# Nanobody substitutions against an SIS domain-containing protein

The target was an SIS domain-containing protein from a Chloroflexota bacterium.

Target sequence: MDHTQLWHDITNAIHDAVQRGLDHLTEERLIARSDAFLVLVPGISGAQLLTTAAFLRHYHMPLHAELCRGAQPYFSPATVAGQLHDLTRAVLVTGAAEGLSIEAAVGIALVLHTRGLAQFCALPVTAV

Starting nanobody (numbered sequentially along the chain): EVQLVESGGGQVETGGSLRLSCQASGSNFDKYLMAWFRQRPGKEREFVATITPDDGFTTYGSSVKGRFTISRDNAKSTVYLQMNSLKPEDTAVYYCYALRGSLQSWGQGTQVTVSS

The two are predicted to dock like this:
Amino acid sequence: MDHTQLWHDITNAIHDAVQRGLDHLTEERLIARSDAFLVLVPGISGAQLLTTAAFLRHYHMPLHAELCRGAQPYFSPATVAGQLHDLTRAVLVTGAAEGLSIEAAVGIALVLHTRGLAQFCALPVTAV
Amino acid sequence: EVQLVESGGGQVETGGSLRLSCQASGSNFDKYLMAWFRQRPGKEREFVATITPDDGFTTYGSSVKGRFTISRDNAKSTVYLQMNSLKPEDTAVYYCYALRGSLQSWGQGTQVTVSS
Repeated sequence: MDHTQLWHDITNAIHDAVQRGLDHLTEERLIARSDAFLVLVPGISGAQLLTTAAFLRHYHMPLHAELCRGAQPYFSPATVAGQLHDLTRAVLVTGAAEGLSIEAAVGIALVLHTRGLAQFCALPVTAV
Repeated sequence: EVQLVESGGGQVETGGSLRLSCQASGSNFDKYLMAWFRQRPGKEREFVATITPDDGFTTYGSSVKGRFTISRDNAKSTVYLQMNSLKPEDTAVYYCYALRGSLQSWGQGTQVTVSS
């Protein structure tokens, strides 16, 4: 994929999410919304549906490695859009094997943002 | 959690229409993402459509987009699938699905048969 086009697509998706106020929704509502995009991921069978909860449990270690230096975040962007961009990229990188759409990745990033990146990084690397 | 029962399946000619219903029992139906999946003969179960609980945001599988419409009525604890312009390839068992966090439920399925 062209890195310039990927940057544009992520930025547009985040801009749309912030314009619609999705960063102000509750965690439960954000999980439901990201789940709606995850059911579109190729290869999902009825018995083994990828969900936001399952993704976050399965990829906890690689997400922690991507986002955290020990118990602290690598970055603290000043804007919500900047924070979401870093989170979305980390989700796409760590979940590459799942074939996530940008919309699914932004949804998961919104959940992580709502939980708080500092709180996420303070969790043990092996937390599930 | 919720229990799901589909209805409205049957036989219909190519180009016809059919509306499936899925009745939920249990609490908190209004909190669940609802979806339809289908299993065509000899194939694995595949995604058809979703609808979110709060804002009614919908997504569709590419093979049904533009022909099928998912909707919900929280007062009746019911989700619907309106199927238009039916093709023989739409012949399948259709399953209702409900998801809230880690809670998930499947219906028993309803058969849709589209004849030439």

Every structure and binding effect described here, however plausible, was computed and not measured.

1. The first variant combined Thr59→Ser in CDR2 with Leu99→Ile in CDR3. Thr59 had hydrogen-bonded to the backbone of target Ala36 and lain against target Ala36, Phe37 and Leu40, while Leu99 met target Asp35 and Thr51. The variant ranked far lower than its parent sequence, the starting nanobody, and was dropped. The model could not place it reliably. Serine keeps the hydroxyl but lacks a methyl group, and isoleucine branches closer to the backbone than leucine, so either might have spoiled a close fit.

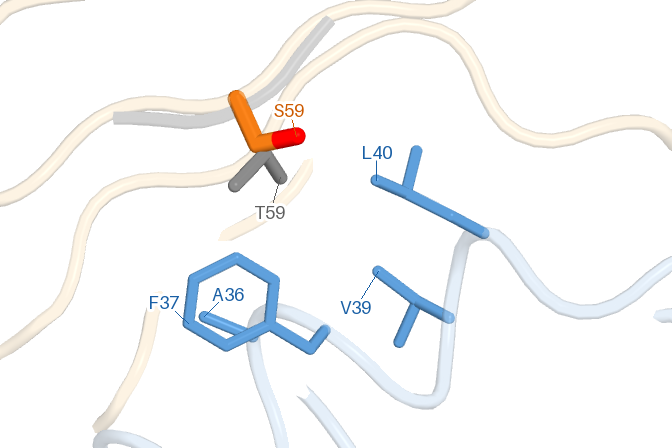
Thr59→Ser overlaid on the parent pose near target Ala36, Phe37, Val39 and Leu40, with the old side chain gray, the new one orange and target residues blue. Each close-up shows one of several predicted models, with close polar atoms joined by dashes; the text follows the consensus of the predictions, so the two can differ.

2. Leu33→Ile changed a CDR1 residue resting on target Asp35 and Ala36, and Leu99→Phe changed the other leucine beside target Asp35. Together they were predicted to be strongly deleterious. No dependable binding mode emerged. Both new residues are hydrophobic, which suggests that shape mattered at one or both sites.

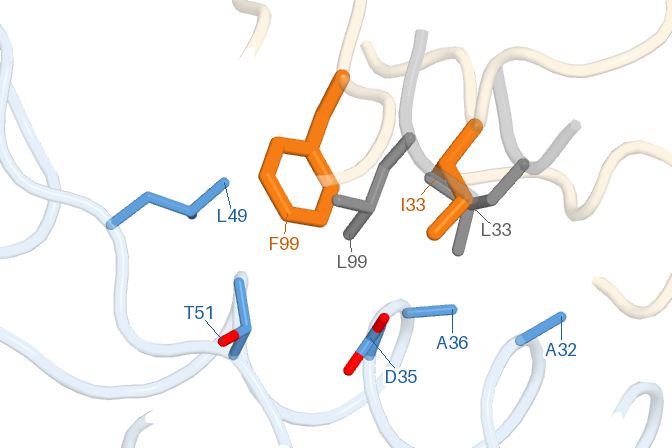
Leu33→Ile and Leu99→Phe beside target Asp35, Ala36 and Thr51.

3. In CDR2, Thr52→Ser altered a residue that only grazed target Ala32, Arg33 and Ala36, and Thr59→Tyr replaced the threonine bonded to the target backbone. By the model, this variant was much less likely to bind, and its position was uncertain. A tyrosine ring may not fit where threonine lay against the helix, although the serine could also have contributed.

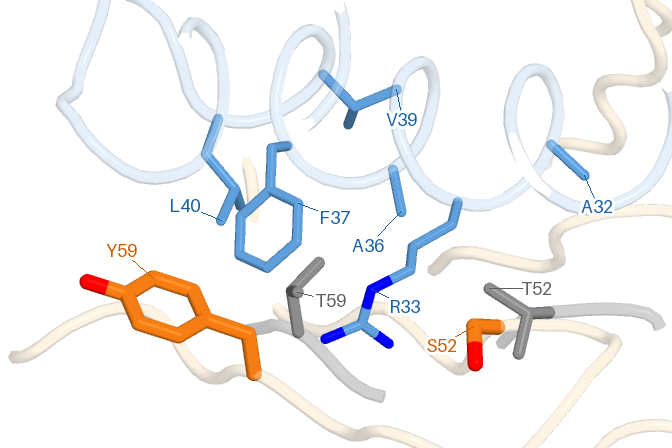
Thr59→Tyr and Thr52→Ser near target Ala32, Ala36, Phe37 and Leu40.

4. Phe57→Tyr added a hydroxyl to a CDR2 ring touching target Arg33 and Phe37, while Tyr97→Phe removed one from a CDR3 ring touching target Leu49. This variant ranked lower and was set aside. Both rings kept their partners, but binder Thr59 lost contact with target Leu40. That small change does not reveal which hydroxyl mattered.

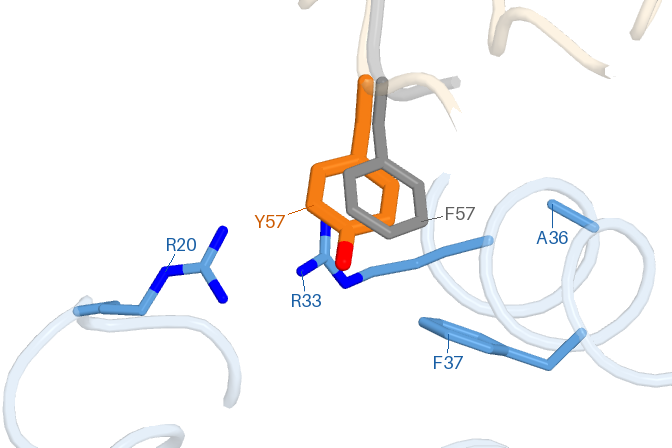
Phe57→Tyr near target Arg33, Ala36 and Phe37.

5. Leu33→Asn put an amide in place of the leucine on target Asp35 and Ala36, and Asp55→Gln neutralized a CDR2 salt-bridge partner of target Arg33. The predicted effect was severely deleterious, with no trustworthy complex. Losing either the nonpolar contact or the charge pair could account for it.

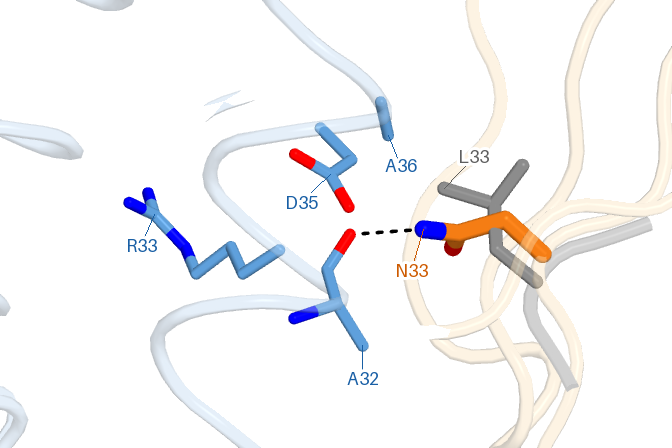
Leu33→Asn beside target Ala32, Asp35 and Ala36.

6. Phe57→Met replaced the ring against target Arg33 and Phe37 with a flexible chain. It came with Ser102→Asp, at a CDR3 position just brushing target Ala53 and Arg57. The variant ranked higher and became the parent sequence. Met57 touched target Phe37, and Asp102 formed a salt bridge with target Arg57. Turning a marginal contact into a charge pair is a plausible source of the gain, but neither substitution was tested alone.

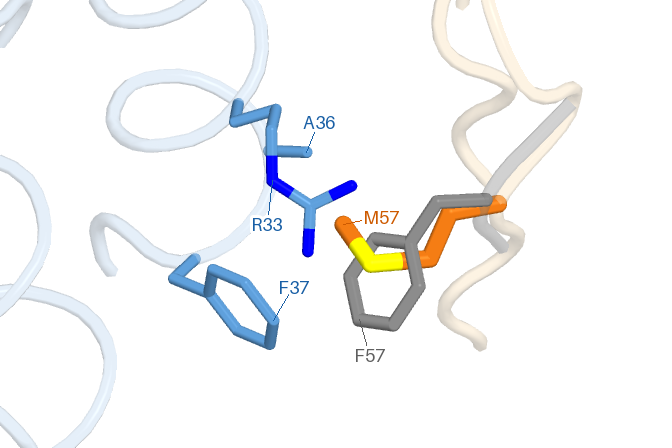
Phe57→Met near target Arg33, Ala36 and Phe37.

7. Leu33→Met revisited the contact with target Asp35 and Ala36, and Arg100→Ile replaced the CDR3 arginine paired with target Glu28. The variant fell far below the new parent in rank and could not be docked with confidence. Isoleucine cannot make that salt bridge, and methionine may have fitted the helix less well than leucine.

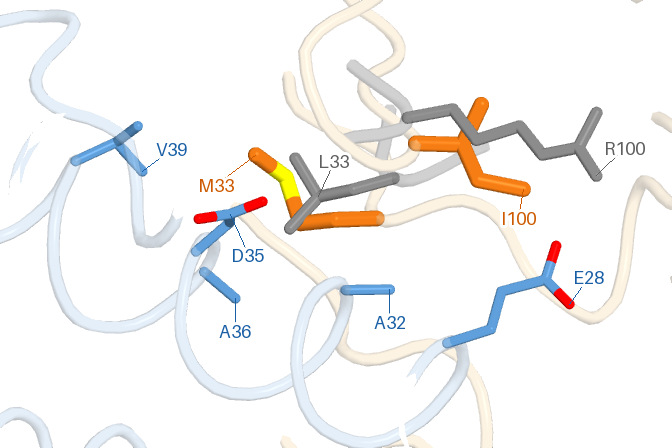
Leu33→Met and Arg100→Ile near target Glu28, Asp35 and Ala36.

8. Two CDR3 substitutions came together: Leu99→Met, against target Asp35 and Thr51, and Gly101→Tyr, where glycine had scarcely reached target Ile31 and Ala53. They were predicted to be beneficial, and both entered the parent sequence. Met99 kept the leucine's partners, and Tyr101 settled against target Ile31. In the binder framework, Glu44 gained contact with target Gly43, and Arg45 met target Ile44 and formed a backbone-to-backbone hydrogen bond with it. Binder Asp54 lost its salt bridge to target Arg29, and binder Trp106 left target Leu49. The ring probably covered underused hydrophobic surface, though the methionine and the shifted framework may share the credit.

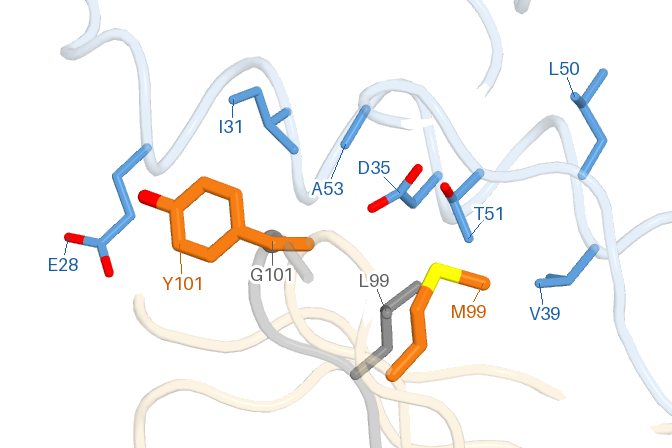
Leu99→Met and Gly101→Tyr near target Ile31, Asp35, Thr51 and Ala53.

9. Asp102→Asn removed the charge facing target Arg57. Gln104→His changed a CDR3 residue that lay along target Gln48, Leu49 and Thr51 and hydrogen-bonded to the Leu49 backbone. The model judged binding far less likely and offered no reliable arrangement. Neutral serine had been tolerated at binder position 102, so the lost charge may not be the whole explanation; a histidine ring might also fail to reproduce glutamine's backbone bond.

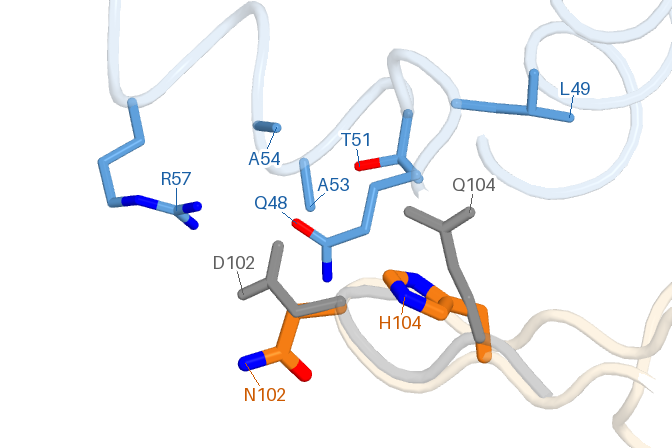
Gln104→His and Asp102→Asn overlaid on the parent pose near target Gln48, Leu49, Thr51 and Arg57.

10. Asp55→Tyr replaced an aspartate that now bridged both target Arg29 and Arg33, and Tyr101→Asn replaced the ring on target Ile31. This pair ranked much lower, and its placement was unresolved. It gave up two kinds of complementarity at once, an acid facing arginines and a ring facing an aliphatic side chain, and either loss could have been costly.

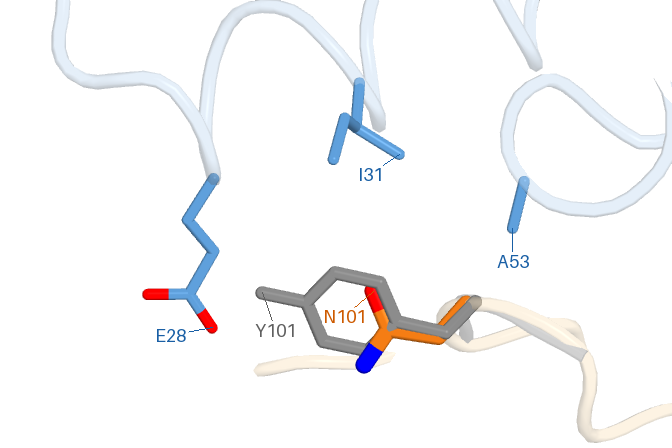
Tyr101→Asn overlaid on the parent pose near target Glu28, Ile31 and Ala53.

11. Leu33→Ala shortened the side chain on target Asp35 and Ala36, while Tyr101→Arg brought a charge to the contact with target Ile31. The combination was predicted to be highly deleterious, leaving no credible pose. Alanine may have left a gap, and arginine is probably a poor partner for isoleucine. Every replacement of Leu33 so far had fared badly, though always in the company of another substitution.

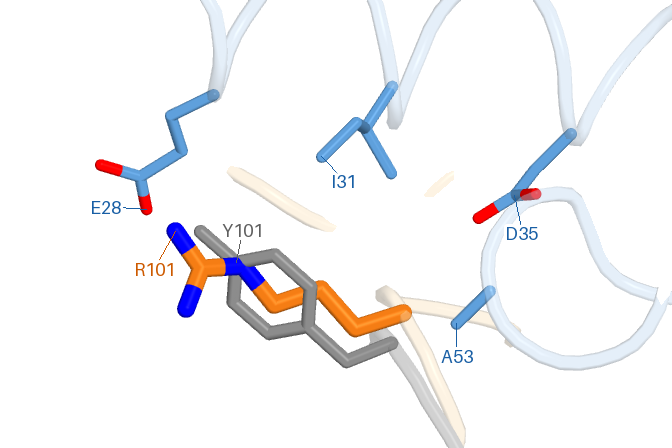
Tyr101→Arg near target Glu28, Ile31 and Asp35.

12. Met99→Leu restored the original residue against target Asp35 and Thr51, and Tyr101→Leu put an aliphatic group in place of the ring on target Ile31. By the model, the variant was less likely to bind than the parent, which was retained. Leu99 kept the same partners, Leu101 touched target Glu28 and Ile31, and binder Asp54 regained its salt bridge to target Arg29. However, binder Glu44 and Arg45 lost their contacts with target Gly43 and Ile44, including the backbone bond. The Met99 and Tyr101 pair may therefore have helped by seating the framework against that loop.

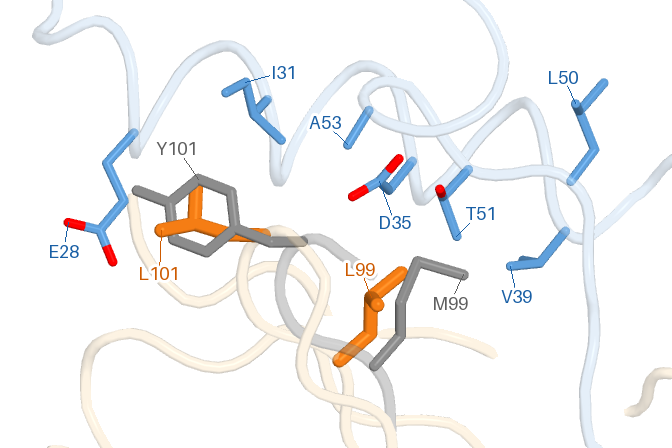
Tyr101→Leu and Met99→Leu near target Glu28, Ile31, Asp35 and Thr51.

13. Met57→Gln and Tyr101→Gln introduced amides at two contacts, with target Arg33 (the methionine's partner in the current parent) and target Ile31 respectively. The ranking dropped steeply, and the model found no convincing complex. Glutamine resembles methionine in length but is much more polar, so lost nonpolar contact at either site is a reasonable inference.

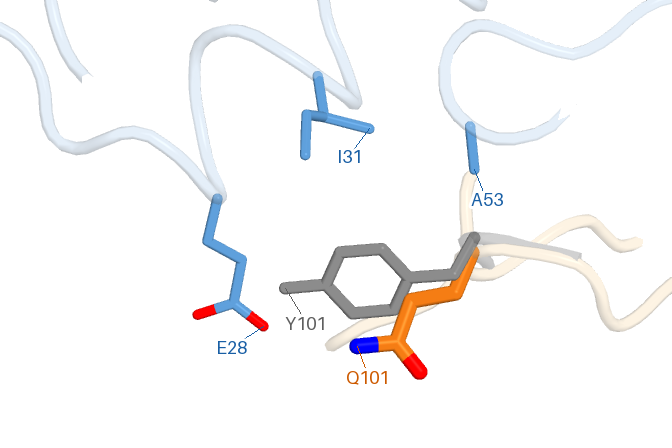
Tyr101→Gln overlaid on the parent pose near target Glu28, Ile31 and Ala53.

14. Met57→Gln, again beside target Arg33, was paired with Tyr97→Trp, which enlarged the ring on target Leu49. Binding was much less likely by the model, and the orientation remained undetermined. Two poor results with Gln57 cast suspicion on it without isolating it, since tryptophan might itself have crowded the target loop.

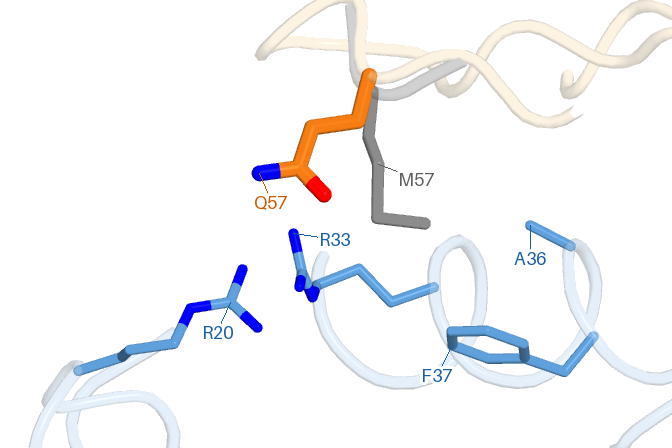
Met57→Gln overlaid on the parent pose near target Arg33, Ala36 and Phe37.

15. Lys31→Tyr in CDR1 and Asp54→Gln in CDR2 changed residues that only skimmed target Glu28 and Arg29, respectively. The variant ranked lower and was not kept. Tyr31 remained peripheral, Gln54 hydrogen-bonded to target Arg29, and binder Tyr101 gained contact with target Glu28, while binder Arg45 no longer rested on target Ile44. These contacts do not clearly explain the decline. Each substitution removed a charge opposite to that of its target neighbor, and such attraction can act without close contact.

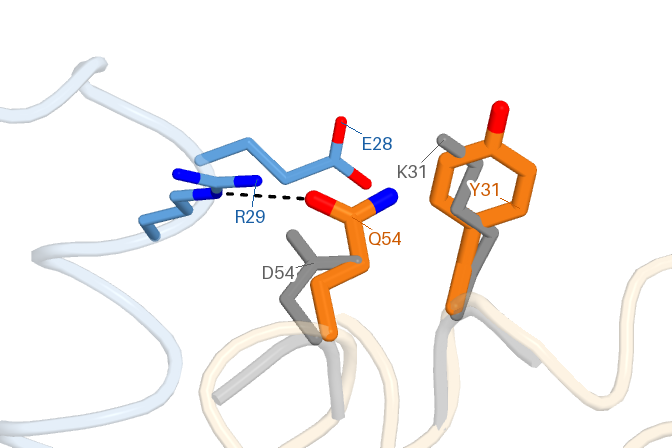
Asp54→Gln and Lys31→Tyr near target Glu28 and Arg29.

16. Lys31→Glu reversed the charge at the fringe of target Glu28, and Asp55→Leu replaced the partner of target Arg29 and Arg33. The prediction was strongly deleterious, with no well-defined pose. Glutamate could repel target Glu28, and leucine offers the arginines no countercharge, a shortcoming shared by the glutamine and tyrosine tried at binder position 55.

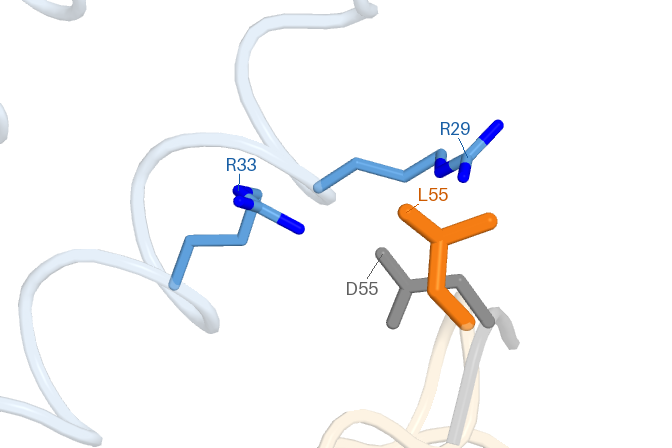
Asp55→Leu overlaid on the parent pose near target Arg29 and Arg33.

17. Pro53→Met changed the CDR2 residue against target Ala32, and Thr59→Ser trimmed the threonine, which in this parent touched target Leu40. The variant ranked far below the parent and could not be positioned reliably. Proline may have held the loop in shape, and the threonine methyl may have supplied useful contact, but their effects could not be separated.

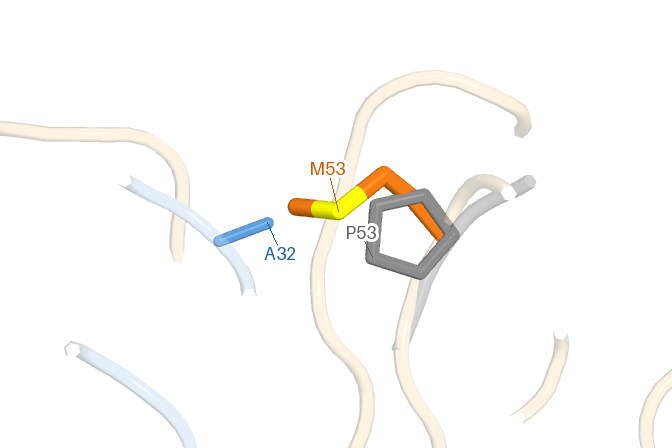
Pro53→Met overlaid on the parent pose beside target Ala32.

18. Thr59→Lys placed a long, charged chain at the contact with target Leu40, and Asp102→Leu replaced the acid paired with target Arg57. The model rated this variant far less likely to bind and gave no dependable structure. The pair seems mismatched at both sites, with a charge facing a hydrophobic residue and a hydrophobic residue facing a charge.

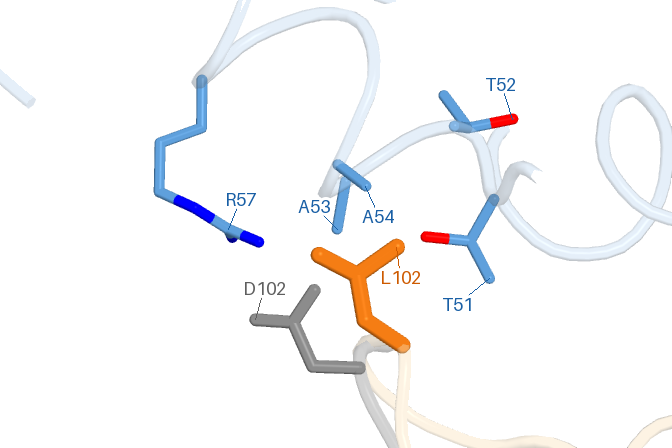
Asp102→Leu overlaid on the parent pose near target Ala53, Ala54 and Arg57.

The best design was variant 8, carrying Phe57→Met, Leu99→Met, Gly101→Tyr and Ser102→Asp. It ranked far higher than the starting nanobody, although its predicted interface was only moderately confident.

Final sequence: EVQLVESGGGQVETGGSLRLSCQASGSNFDKYLMAWFRQRPGKEREFVATITPDDGMTTYGSSVKGRFTISRDNAKSTVYLQMNSLKPEDTAVYYCYAMRYDLQSWGQGTQVTVSS

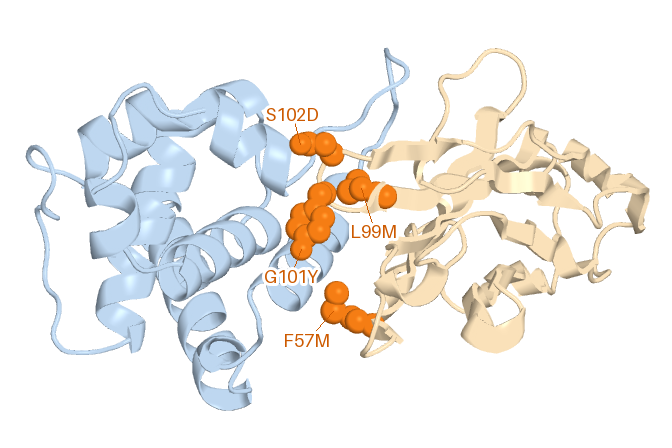
The whole final complex, with the target pale blue, the binder pale orange and side chains that differ from the start as orange spheres.

Because substitutions always came in pairs, the preferences at single positions remain inferences. Along the target helix from Glu28 to Val39 and the adjoining Leu40, the predictions favor close, largely nonpolar contacts. Binder Leu33 sat on target Asp35 and Ala36, binder Pro53 on target Ala32, and binder Thr59 on target Leu40, supported by binder Phe47 and Thr50, which were never varied. The best design also had methionines at binder positions 57 and 99 and a tyrosine at 101 covering target Ile31.

Around these contacts, the predictions favor complementary charges: binder Asp55 for target Arg29 and Arg33, binder Arg100 for target Glu28, and binder Asp102 for target Arg57. The target loop from Gly43 to Thr51 offers both hydrophobic surface and backbone hydrogen bonds. Binder Phe37 and Tyr97 lay against target Leu49, while binder Arg45, Trp106 and Gln104 bonded to the backbone of target Ile44, Ala47 and Leu49, respectively.

The predictions argue against removing those charges, placing amides at binder positions 57 or 101, or using isoleucine or phenylalanine at 99. They also discourage even conservative changes to binder Leu33 and Thr59. Both predicted gains included a substitution that turned a small, marginally engaged CDR3 residue into one suited to the target side chain beside it.